The chemical problem at this site on a Zn-ribbon domain-containing OB-fold protein is its mixed character: hydrophobic faces on a helix and a set of strands lie beside a proline-rich loop, with arginines scattered among them. An antibody Fv has to cover the nonpolar surface while accommodating those charges and the exposed backbone.

Target sequence: MFTRDAFVGWLQEKKLMGARCGKCGQVYLPPRPYCPSCRSSEMEWHELSGRGEVAAFTAVHVAPTFMEKQGFGRGKPYATAVVRLQEGPGISARLVGVDAARPEEIKVGTQVEVDFLEVEAEGGKQVDLAFRPAT

Starting Fv: VH: EVQLVESGGGLVQPGGSLRLSCAASGFISDFGDESWVRQAPGKGLEWVSLIFYKGGNTYYADSVKGRFTISRDNSKNTLYLQMNSLRAEDTAVYYCAREPWFPILEYSIVWGQGTLVTVSS VL: DIQMTQSPSSLSASVGDRVTITCQASQDIDDYLNWYQQKPGKAPKLLIYDASHLATGVPSRFSGSGSGTDFTFTISSLQPEDIATYYCQQDYDVYLTFGQGTKVEIK

Backbone model:
Amino acid sequence: MFTRDAFVGWLQEKKLMGARCGKCGQVYLPPRPYCPSCRSSEMEWHELSGRGEVAAFTAVHVAPTFMEKQGFGRGKPYATAVVRLQEGPGISARLVGVDAARPEEIKVGTQVEVDFLEVEAEGGKQVDLAFRPAT
Amino acid sequence: EVQLVESGGGLVQPGGSLRLSCAASGFISDFGDESWVRQAPGKGLEWVSLIFYKGGNTYYADSVKGRFTISRDNSKNTLYLQMNSLRAEDTAVYYCAREPWFPILEYSIVWGQGTLVTVSS
Amino acid sequence: DIQMTQSPSSLSASVGDRVTITCQASQDIDDYLNWYQQKPGKAPKLLIYDASHLATGVPSRFSGSGSGTDFTFTISSLQPEDIATYYCQQDYDVYLTFGQGTKVEIK
Repeated sequence: MFTRDAFVGWLQEKKLMGARCGKCGQVYLPPRPYCPSCRSSEMEWHELSGRGEVAAFTAVHVAPTFMEKQGFGRGKPYATAVVRLQEGPGISARLVGVDAARPEEIKVGTQVEVDFLEVEAEGGKQVDLAFRPAT
Repeated sequence: EVQLVESGGGLVQPGGSLRLSCAASGFISDFGDESWVRQAPGKGLEWVSLIFYKGGNTYYADSVKGRFTISRDNSKNTLYLQMNSLRAEDTAVYYCAREPWFPILEYSIVWGQGTLVTVSS
Repeated sequence: DIQMTQSPSSLSASVGDRVTITCQASQDIDDYLNWYQQKPGKAPKLLIYDASHLATGVPSRFSGSGSGTDFTFTISSLQPEDIATYYCQQDYDVYLTFGQGTKVEIK
């Protein structure tokens, strides 16, 4: 199925997967059971390159509970971004490899690539989605 | 965080026209499908129109096809609903709503506060 | 268009009661079903997406289940602030549709 749960399942295999229309070739995130462009129901999973650019970003100084457990919060901010993938879709994730305490040094248009972060969670090993500046 | 503010509602005669605006502010980008949803006084929610972020495809409820036009100005982060040939049954509070980015850690849909359109002689 | 039929249209329950609302789609919509809460004079608020997932910041007393055509929304222990009208909505198709709503009141 073309659901959020299936997408997260692919992330655990370190695959960034979009839904591709088998008729017109358009690629979508979030995954969809129908193509909005041509209304075909012939959707397939398609591995995305993981390359794109920063479309928007923010530095988070007041962390939600799950990020506080990772050591972020007041005095230790982290960054998130909306990334425009080269295949067309946008996705939001953590932005790593930048200094969230100096947000003026982060720029819209920065080229990025996917970074699959392995973190430990209560249920064992987990993969979180992030992006980092490309070299 | 994203905020949506509708404007342009008011009193209009049957057969008249009105254009609604939905201005987005805060953490914004070009990605996200946008919708108009209306609610007649004392009634439930009725989807009106959607504009898809990719390619700009538009979709309309049968009750408004041919009379309403959804459009979007990305340079102003503003969604529009042009309403022509208005009828009494179009009287409603009109909300704009924005489907979220596809965030891994959280999910929500942002709604505006609504703007009242009254179609009456 | 995909028709969404919600039941009941209204209900009255005591604080602490378990409340159940059902929604039936006219075709298989997988798990593409959202639940909204709307208080008088306010915009709708998303509670549940993809049939069973809590939206950000939503209390855990709210839950959803189902797939295909039959869906259930539950408030495990009704609170005074839960007085509202609740709507199901499918987003399986680009032609979105809502159920007719369920008004929940405190007895």

All structures and binding effects here are model predictions, and experiments might show something different. Numbering is sequential along each chain. Binder residues carry HC (heavy chain) or LC (light chain); all others belong to the target.

At the start, HC Phe27 and Phe31 cover the strands around Val82, while HC Phe102 and Ile104 reach Phe7 in the helix. HC Phe52 and the light chain flank the loop from Arg32 to Pro36. HC Asp30, HC Asp33 and LC Asp93 pair with Arg84, Arg32 and Arg39, respectively. Each mutant is built on the best design so far and compared with it.

For the HC Y53E + HC I104T + LC Y95T mutant, the interface is predicted to bind worse. HC Tyr53's hydrogen bond to the Leu29 backbone goes, as does LC Tyr95's contact with Arg39. HC Thr104 trades isoleucine's hydrophobic contacts with Phe7, Leu11 and Leu129 for Asp128 and a hydrogen bond to the Leu129 backbone, probably a poor exchange.

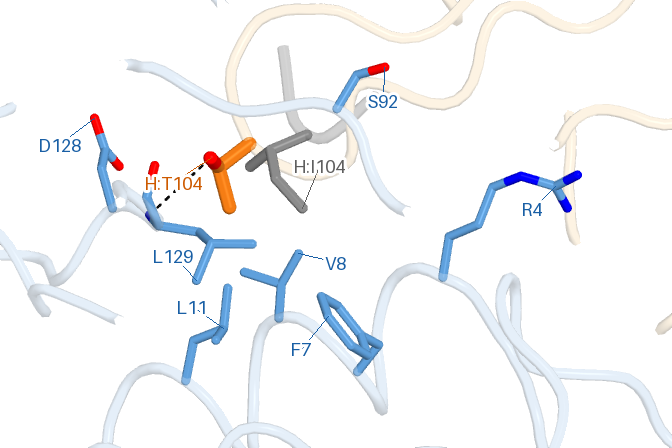
HC I104T near Phe7, Leu11 and Leu129, with the old side chain gray, the new one orange and target residues blue. Only one of the repeated predictions is pictured each time, with dashes for its possible hydrogen bonds; the text follows the consensus of the predictions, so the two can differ.

The predicted effect of HC F52Y + HC I104V + HC L105F on binding is unfavorable. HC Tyr52 adds Tyr28 to its contacts, and HC Phe105 meets Gln126 where leucine met Phe66. HC Val104 only grazes Val8, so leaving the patch around Phe7 may again be the cost.

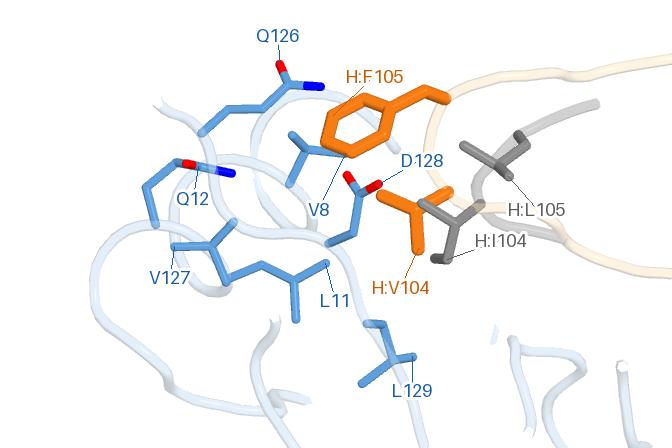
HC I104V + HC L105F with Val8, Leu11, Gln126 and Leu129.

Should the binder carry HC I104V + HC Y107K + LC Y32R, its affinity is expected to rise. This time HC Val104 nestles against Phe7 and Ile91, so its fit seems to depend on context. LC Arg32 keeps tyrosine's contacts with the Phe2 backbone and Pro33 and adds a hydrogen bond to the Pro31 backbone, a natural job for a guanidinium group. HC position 107 merely brushes Arg4 either way. All three are carried forward.

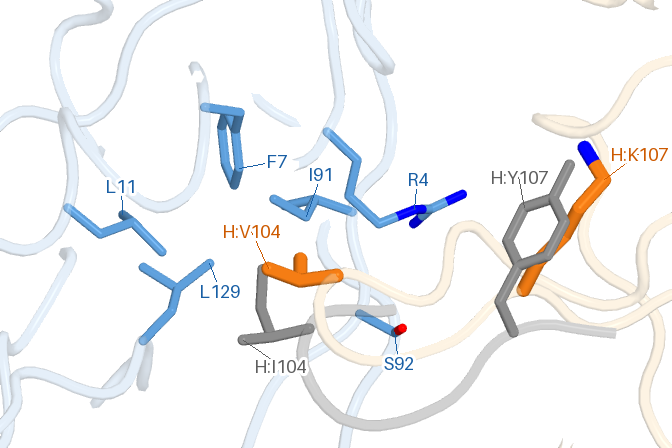
HC I104V + HC Y107K with Arg4, Phe7 and Ile91.

Per the model, HC Y53I + LC Y92L probably impairs recognition severely. HC Tyr53 had bonded to the Leu29 backbone, and LC Tyr92 had rested on Pro33 and Tyr34. The mutant cannot be placed reliably, so its contacts offer no explanation.

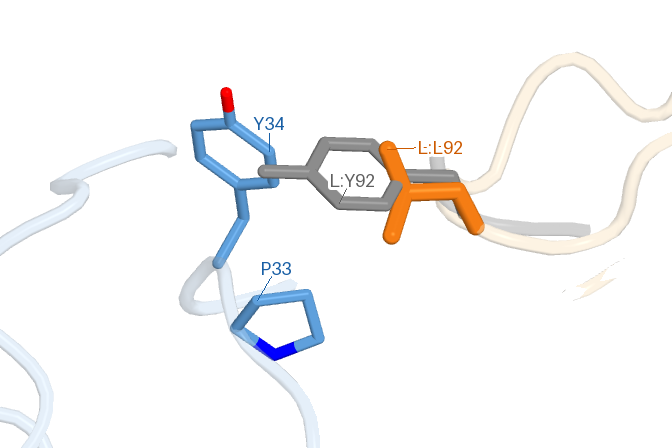
LC Y92L with Pro33 and Tyr34.

Against the best design so far, HC N57S + LC R32E is predicted to give a far poorer binder. HC Ser57 gives up only faint contact with Pro36 and Ser37. LC Glu32 loses the hydrogen bonds to Phe2 and Pro31, likely the greater harm, since a carboxylate cannot donate to backbone carbonyls.

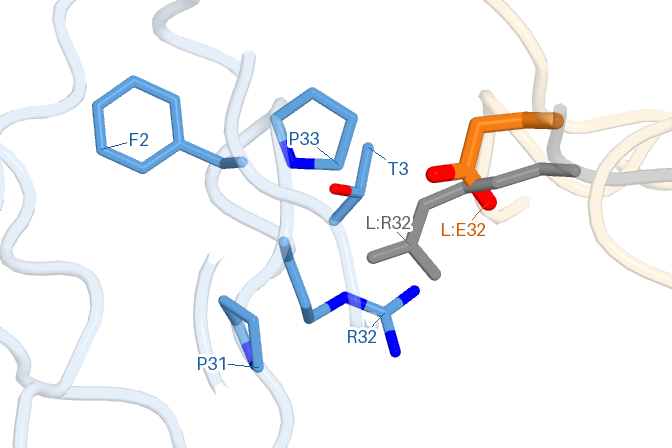
LC R32E with Phe2, Pro31 and Pro33.

With HC D33Y + HC Y59L + HC F102Y, the modelled interface binds about as well as before. HC Tyr33 replaces the salt bridge to Arg32 with packing, and HC Leu59 lets go of Pro36. HC Tyr102 exchanges hydrogen bonds to Ser92 for one to the Leu29 backbone. New bonds from HC Tyr53 to Gly88 and HC Asn57 to Ser37 may offset the losses. The mutant is not kept.

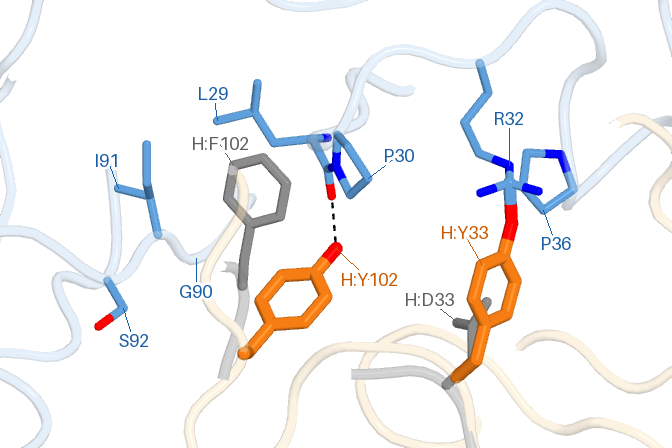
HC F102Y + HC D33Y with Leu29, Arg32, Gly90 and Ser92.

The computed effect of HC F27M + HC Y53E + LC Y95W is essentially null, and the best design so far stands. HC Met27 leaves Ala56, HC Glu53 loses Leu29, and LC Trp95 preserves packing against Arg39. The Leu29 bond and LC Asp93's salt bridge, also lost here, both appear dispensable.

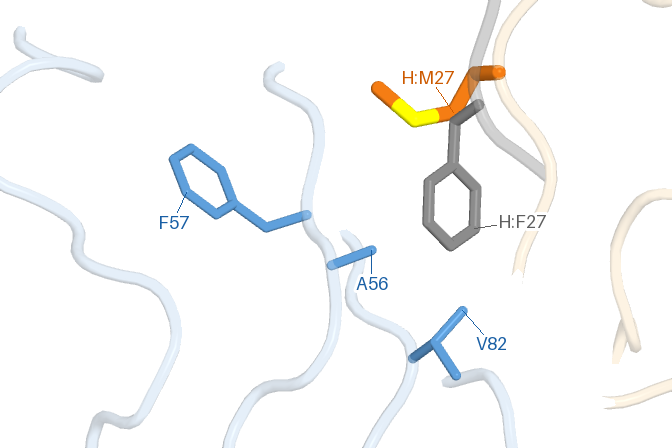
HC F27M with Ala56, Phe57 and Val82.

If the binder takes LC R32I + LC Y95G, its predicted affinity falls. LC Ile32 touches Thr3 and Pro33, but its hydrocarbon side chain cannot replace arginine's hydrogen bonds. LC Gly95 also abandons Arg39, so the blame cannot be divided.

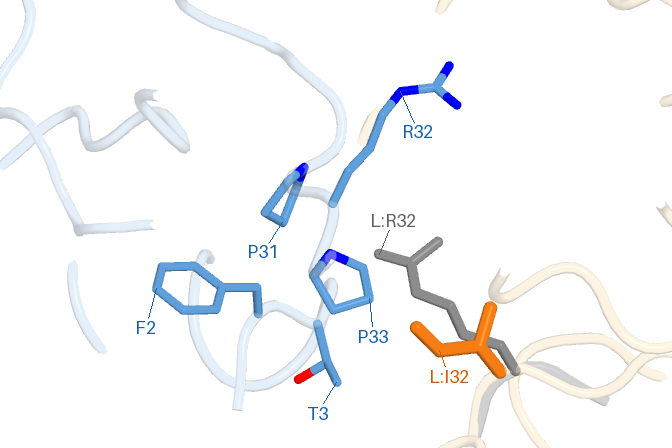
LC R32I with Phe2, Thr3, Pro31 and Pro33.

The model suggests that HC Y53T + LC Y92R + LC Y95P leaves recognition about intact, and it is not adopted. HC Thr53 and LC Pro95 lose their predecessors' holds on Leu29 and Arg39, while LC Arg92 retains Pro33 but not Tyr34. HC Trp101 gains Phe57 and Thr58, perhaps compensating.

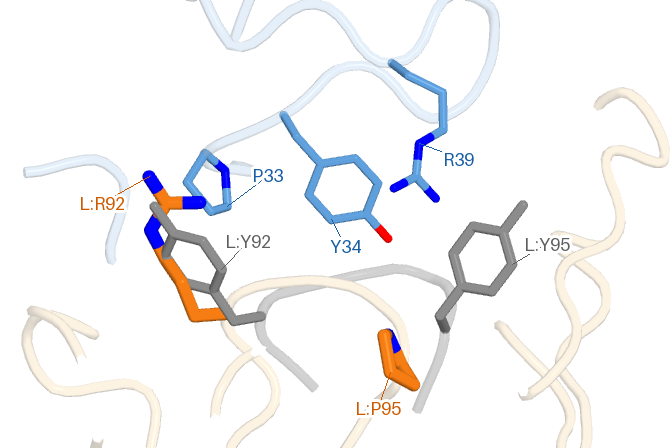
LC Y92R + LC Y95P with Pro33, Tyr34 and Arg39.

Relative to the best design so far, LC D50S + LC Y92K + LC Y95F is predicted to bind far more weakly. LC Lys92 keeps Pro33 alone, as arginine did, and LC Phe95 still lies against Arg39. The distinctive loss is LC Asp50's salt bridge to Arg4, making it the leading suspect, though it is not tested separately.

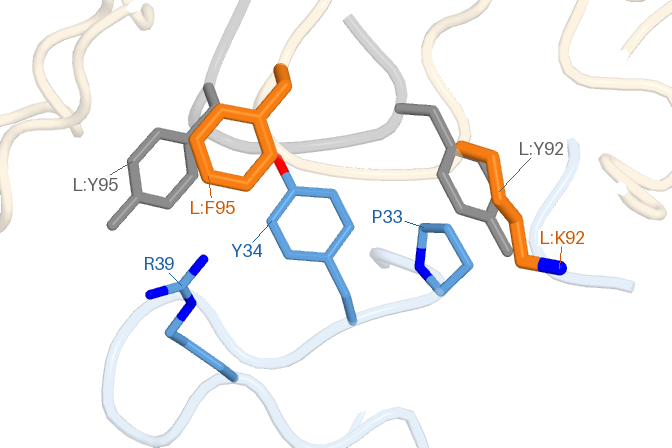
LC Y92K + LC Y95F with Pro33, Tyr34 and Arg39.

For HC F27G + HC Y59G + HC V104T, the computed interface binds worse. The glycines forfeit contacts with Ala56 and Pro36, and HC Thr104 slips off Phe7 and Ile91. Threonine is close to valine in shape, so its hydroxyl may be unwelcome on that hydrophobic patch.

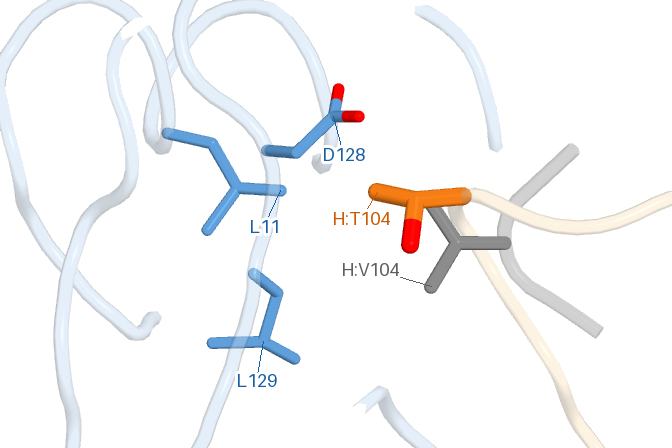
HC V104T with Leu11, Asp128 and Leu129, the old binder laid onto the new pose.

The modelled effect of HC F31L + LC D93L is unfavorable. HC Phe31 spanned Val82, Arg84, Pro89 and Gly90, whereas leucine scarcely reaches Val82. LC Leu93 keeps Tyr34 but cannot pair with Arg39. Since that salt bridge was lost earlier without evident harm, the missing ring is the likelier cause.

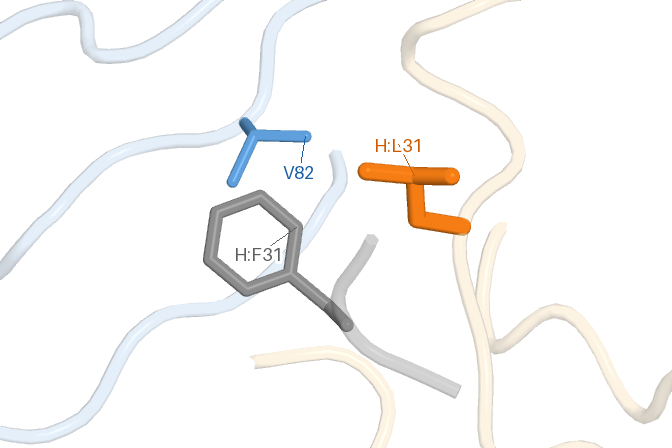
HC F31L with Val82, the old binder laid onto the new pose.

Should the binder carry HC L105Y + LC D30I, its affinity is predicted to rise. HC Leu105 had no lasting contact in this background, and tyrosine just reaches Arg4 and Val8. LC Ile30 sits on Pro33, where aspartate touched Met1. Extra nonpolar contact may help, though these small changes explain little. Both are kept.

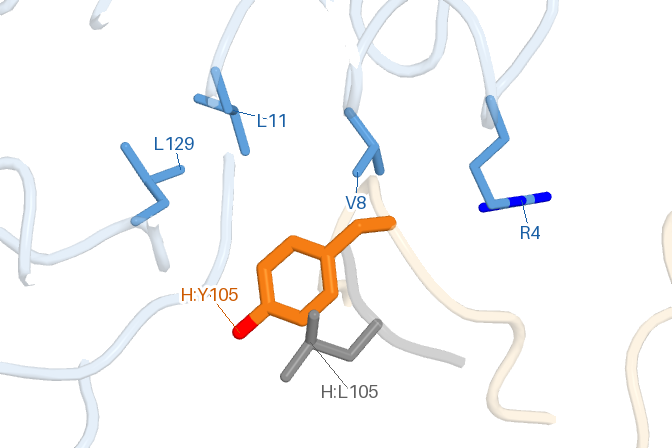
HC L105Y with Arg4, Val8, Leu11 and Leu129.

Per the model, HC G32S + HC F102L + LC V94P probably enhances recognition. HC Phe102 had by now disengaged; leucine settles against Gly90, with its backbone hydrogen-bonded to that of Ser92. LC Pro94 meets Tyr34 where valine met Pro36, and HC position 32 stays out of contact. The pose shifts: HC Lys54 bonds to Gln26 and HC Asn57 to the Pro36 and Ser37 backbone, while LC Asp93's salt bridge goes. The gain may reflect this reseating as a whole, and all three are retained.

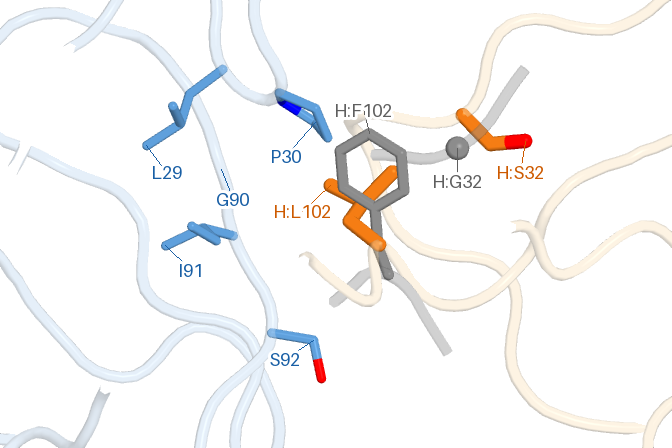
HC F102L + HC G32S with Gly90, Ile91 and Ser92.

Against the best design so far, HC F52H + LC R32Y is predicted to make a poorer binder. HC His52 keeps Tyr28 and Pro36 but drops Arg32 and Ser37. LC Tyr32 reproduces arginine's contacts, including the Pro31 bond, which points toward the smaller, more polar ring at HC 52, although arginine's charge could also matter.

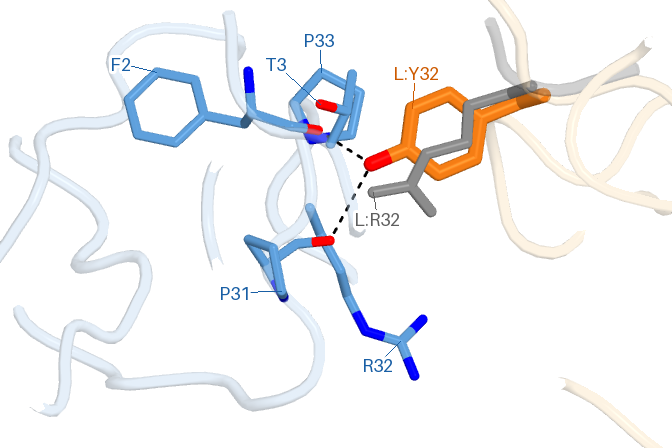
LC R32Y with Phe2, Pro31 and Pro33.

With HC Y59D + HC Y105A + LC Y95G, the interface is predicted to bind far worse. In the reseated complex, HC Tyr105 covers Val8 and Leu11 and bonds to the Leu129 backbone; alanine can do little of this. HC Asp59 forms a salt bridge to Arg39 but surrenders Pro36, and LC Gly95 loses a hydrogen bond to Arg39. The pose moves, and the new ion pair apparently cannot repay the loss of these tyrosines.

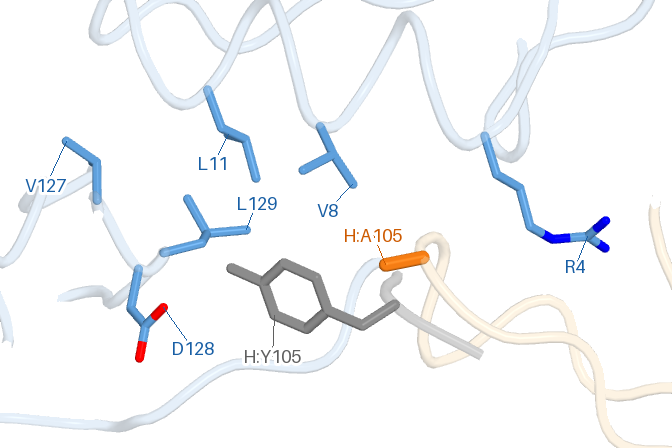
HC Y105A with Val8, Leu11 and Leu129.

The best design overall carries HC G32S + F102L + I104V + L105Y + Y107K and LC D30I + Y32R + V94P. It is predicted to bind far better than the start, with a confidently modelled interface.

Final Fv: VH: EVQLVESGGGLVQPGGSLRLSCAASGFISDFSDESWVRQAPGKGLEWVSLIFYKGGNTYYADSVKGRFTISRDNSKNTLYLQMNSLRAEDTAVYYCAREPWLPVYEKSIVWGQGTLVTVSS VL: DIQMTQSPSSLSASVGDRVTITCQASQDIIDRLNWYQQKPGKAPKLLIYDASHLATGVPSRFSGSGSGTDFTFTISSLQPEDIATYYCQQDYDPYLTFGQGTKVEIK

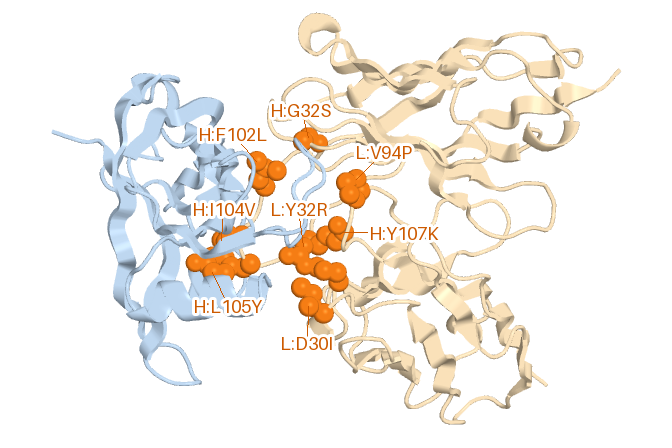
The final complex, with the target pale blue, the binder pale orange and side chains that differ from the start as orange spheres.

Every mutant combines substitutions, so preferences at single positions remain inferences. The predictions favor hydrophobic cover for the helix: an aliphatic residue at HC 104 against Phe7 and Ile91, and tyrosine at HC 105 over Val8 and Leu11. On the strands they favor aromatic rings at HC 31 and 101 around Val82, with leucine at HC 102 by Gly90. The proline-rich loop suits phenylalanine at HC 52, nonpolar contact from LC 30 and 94, and a hydrogen-bond donor at LC 32, preferably arginine. The acid at LC 50 facing Arg4 looks worth keeping, whereas pairing with Arg39 seems optional and HC 53 and LC 95 accept some replacements. The predictions argue against threonine at HC 104, an acidic or aliphatic residue at LC 32, and stripping several interface aromatics at once.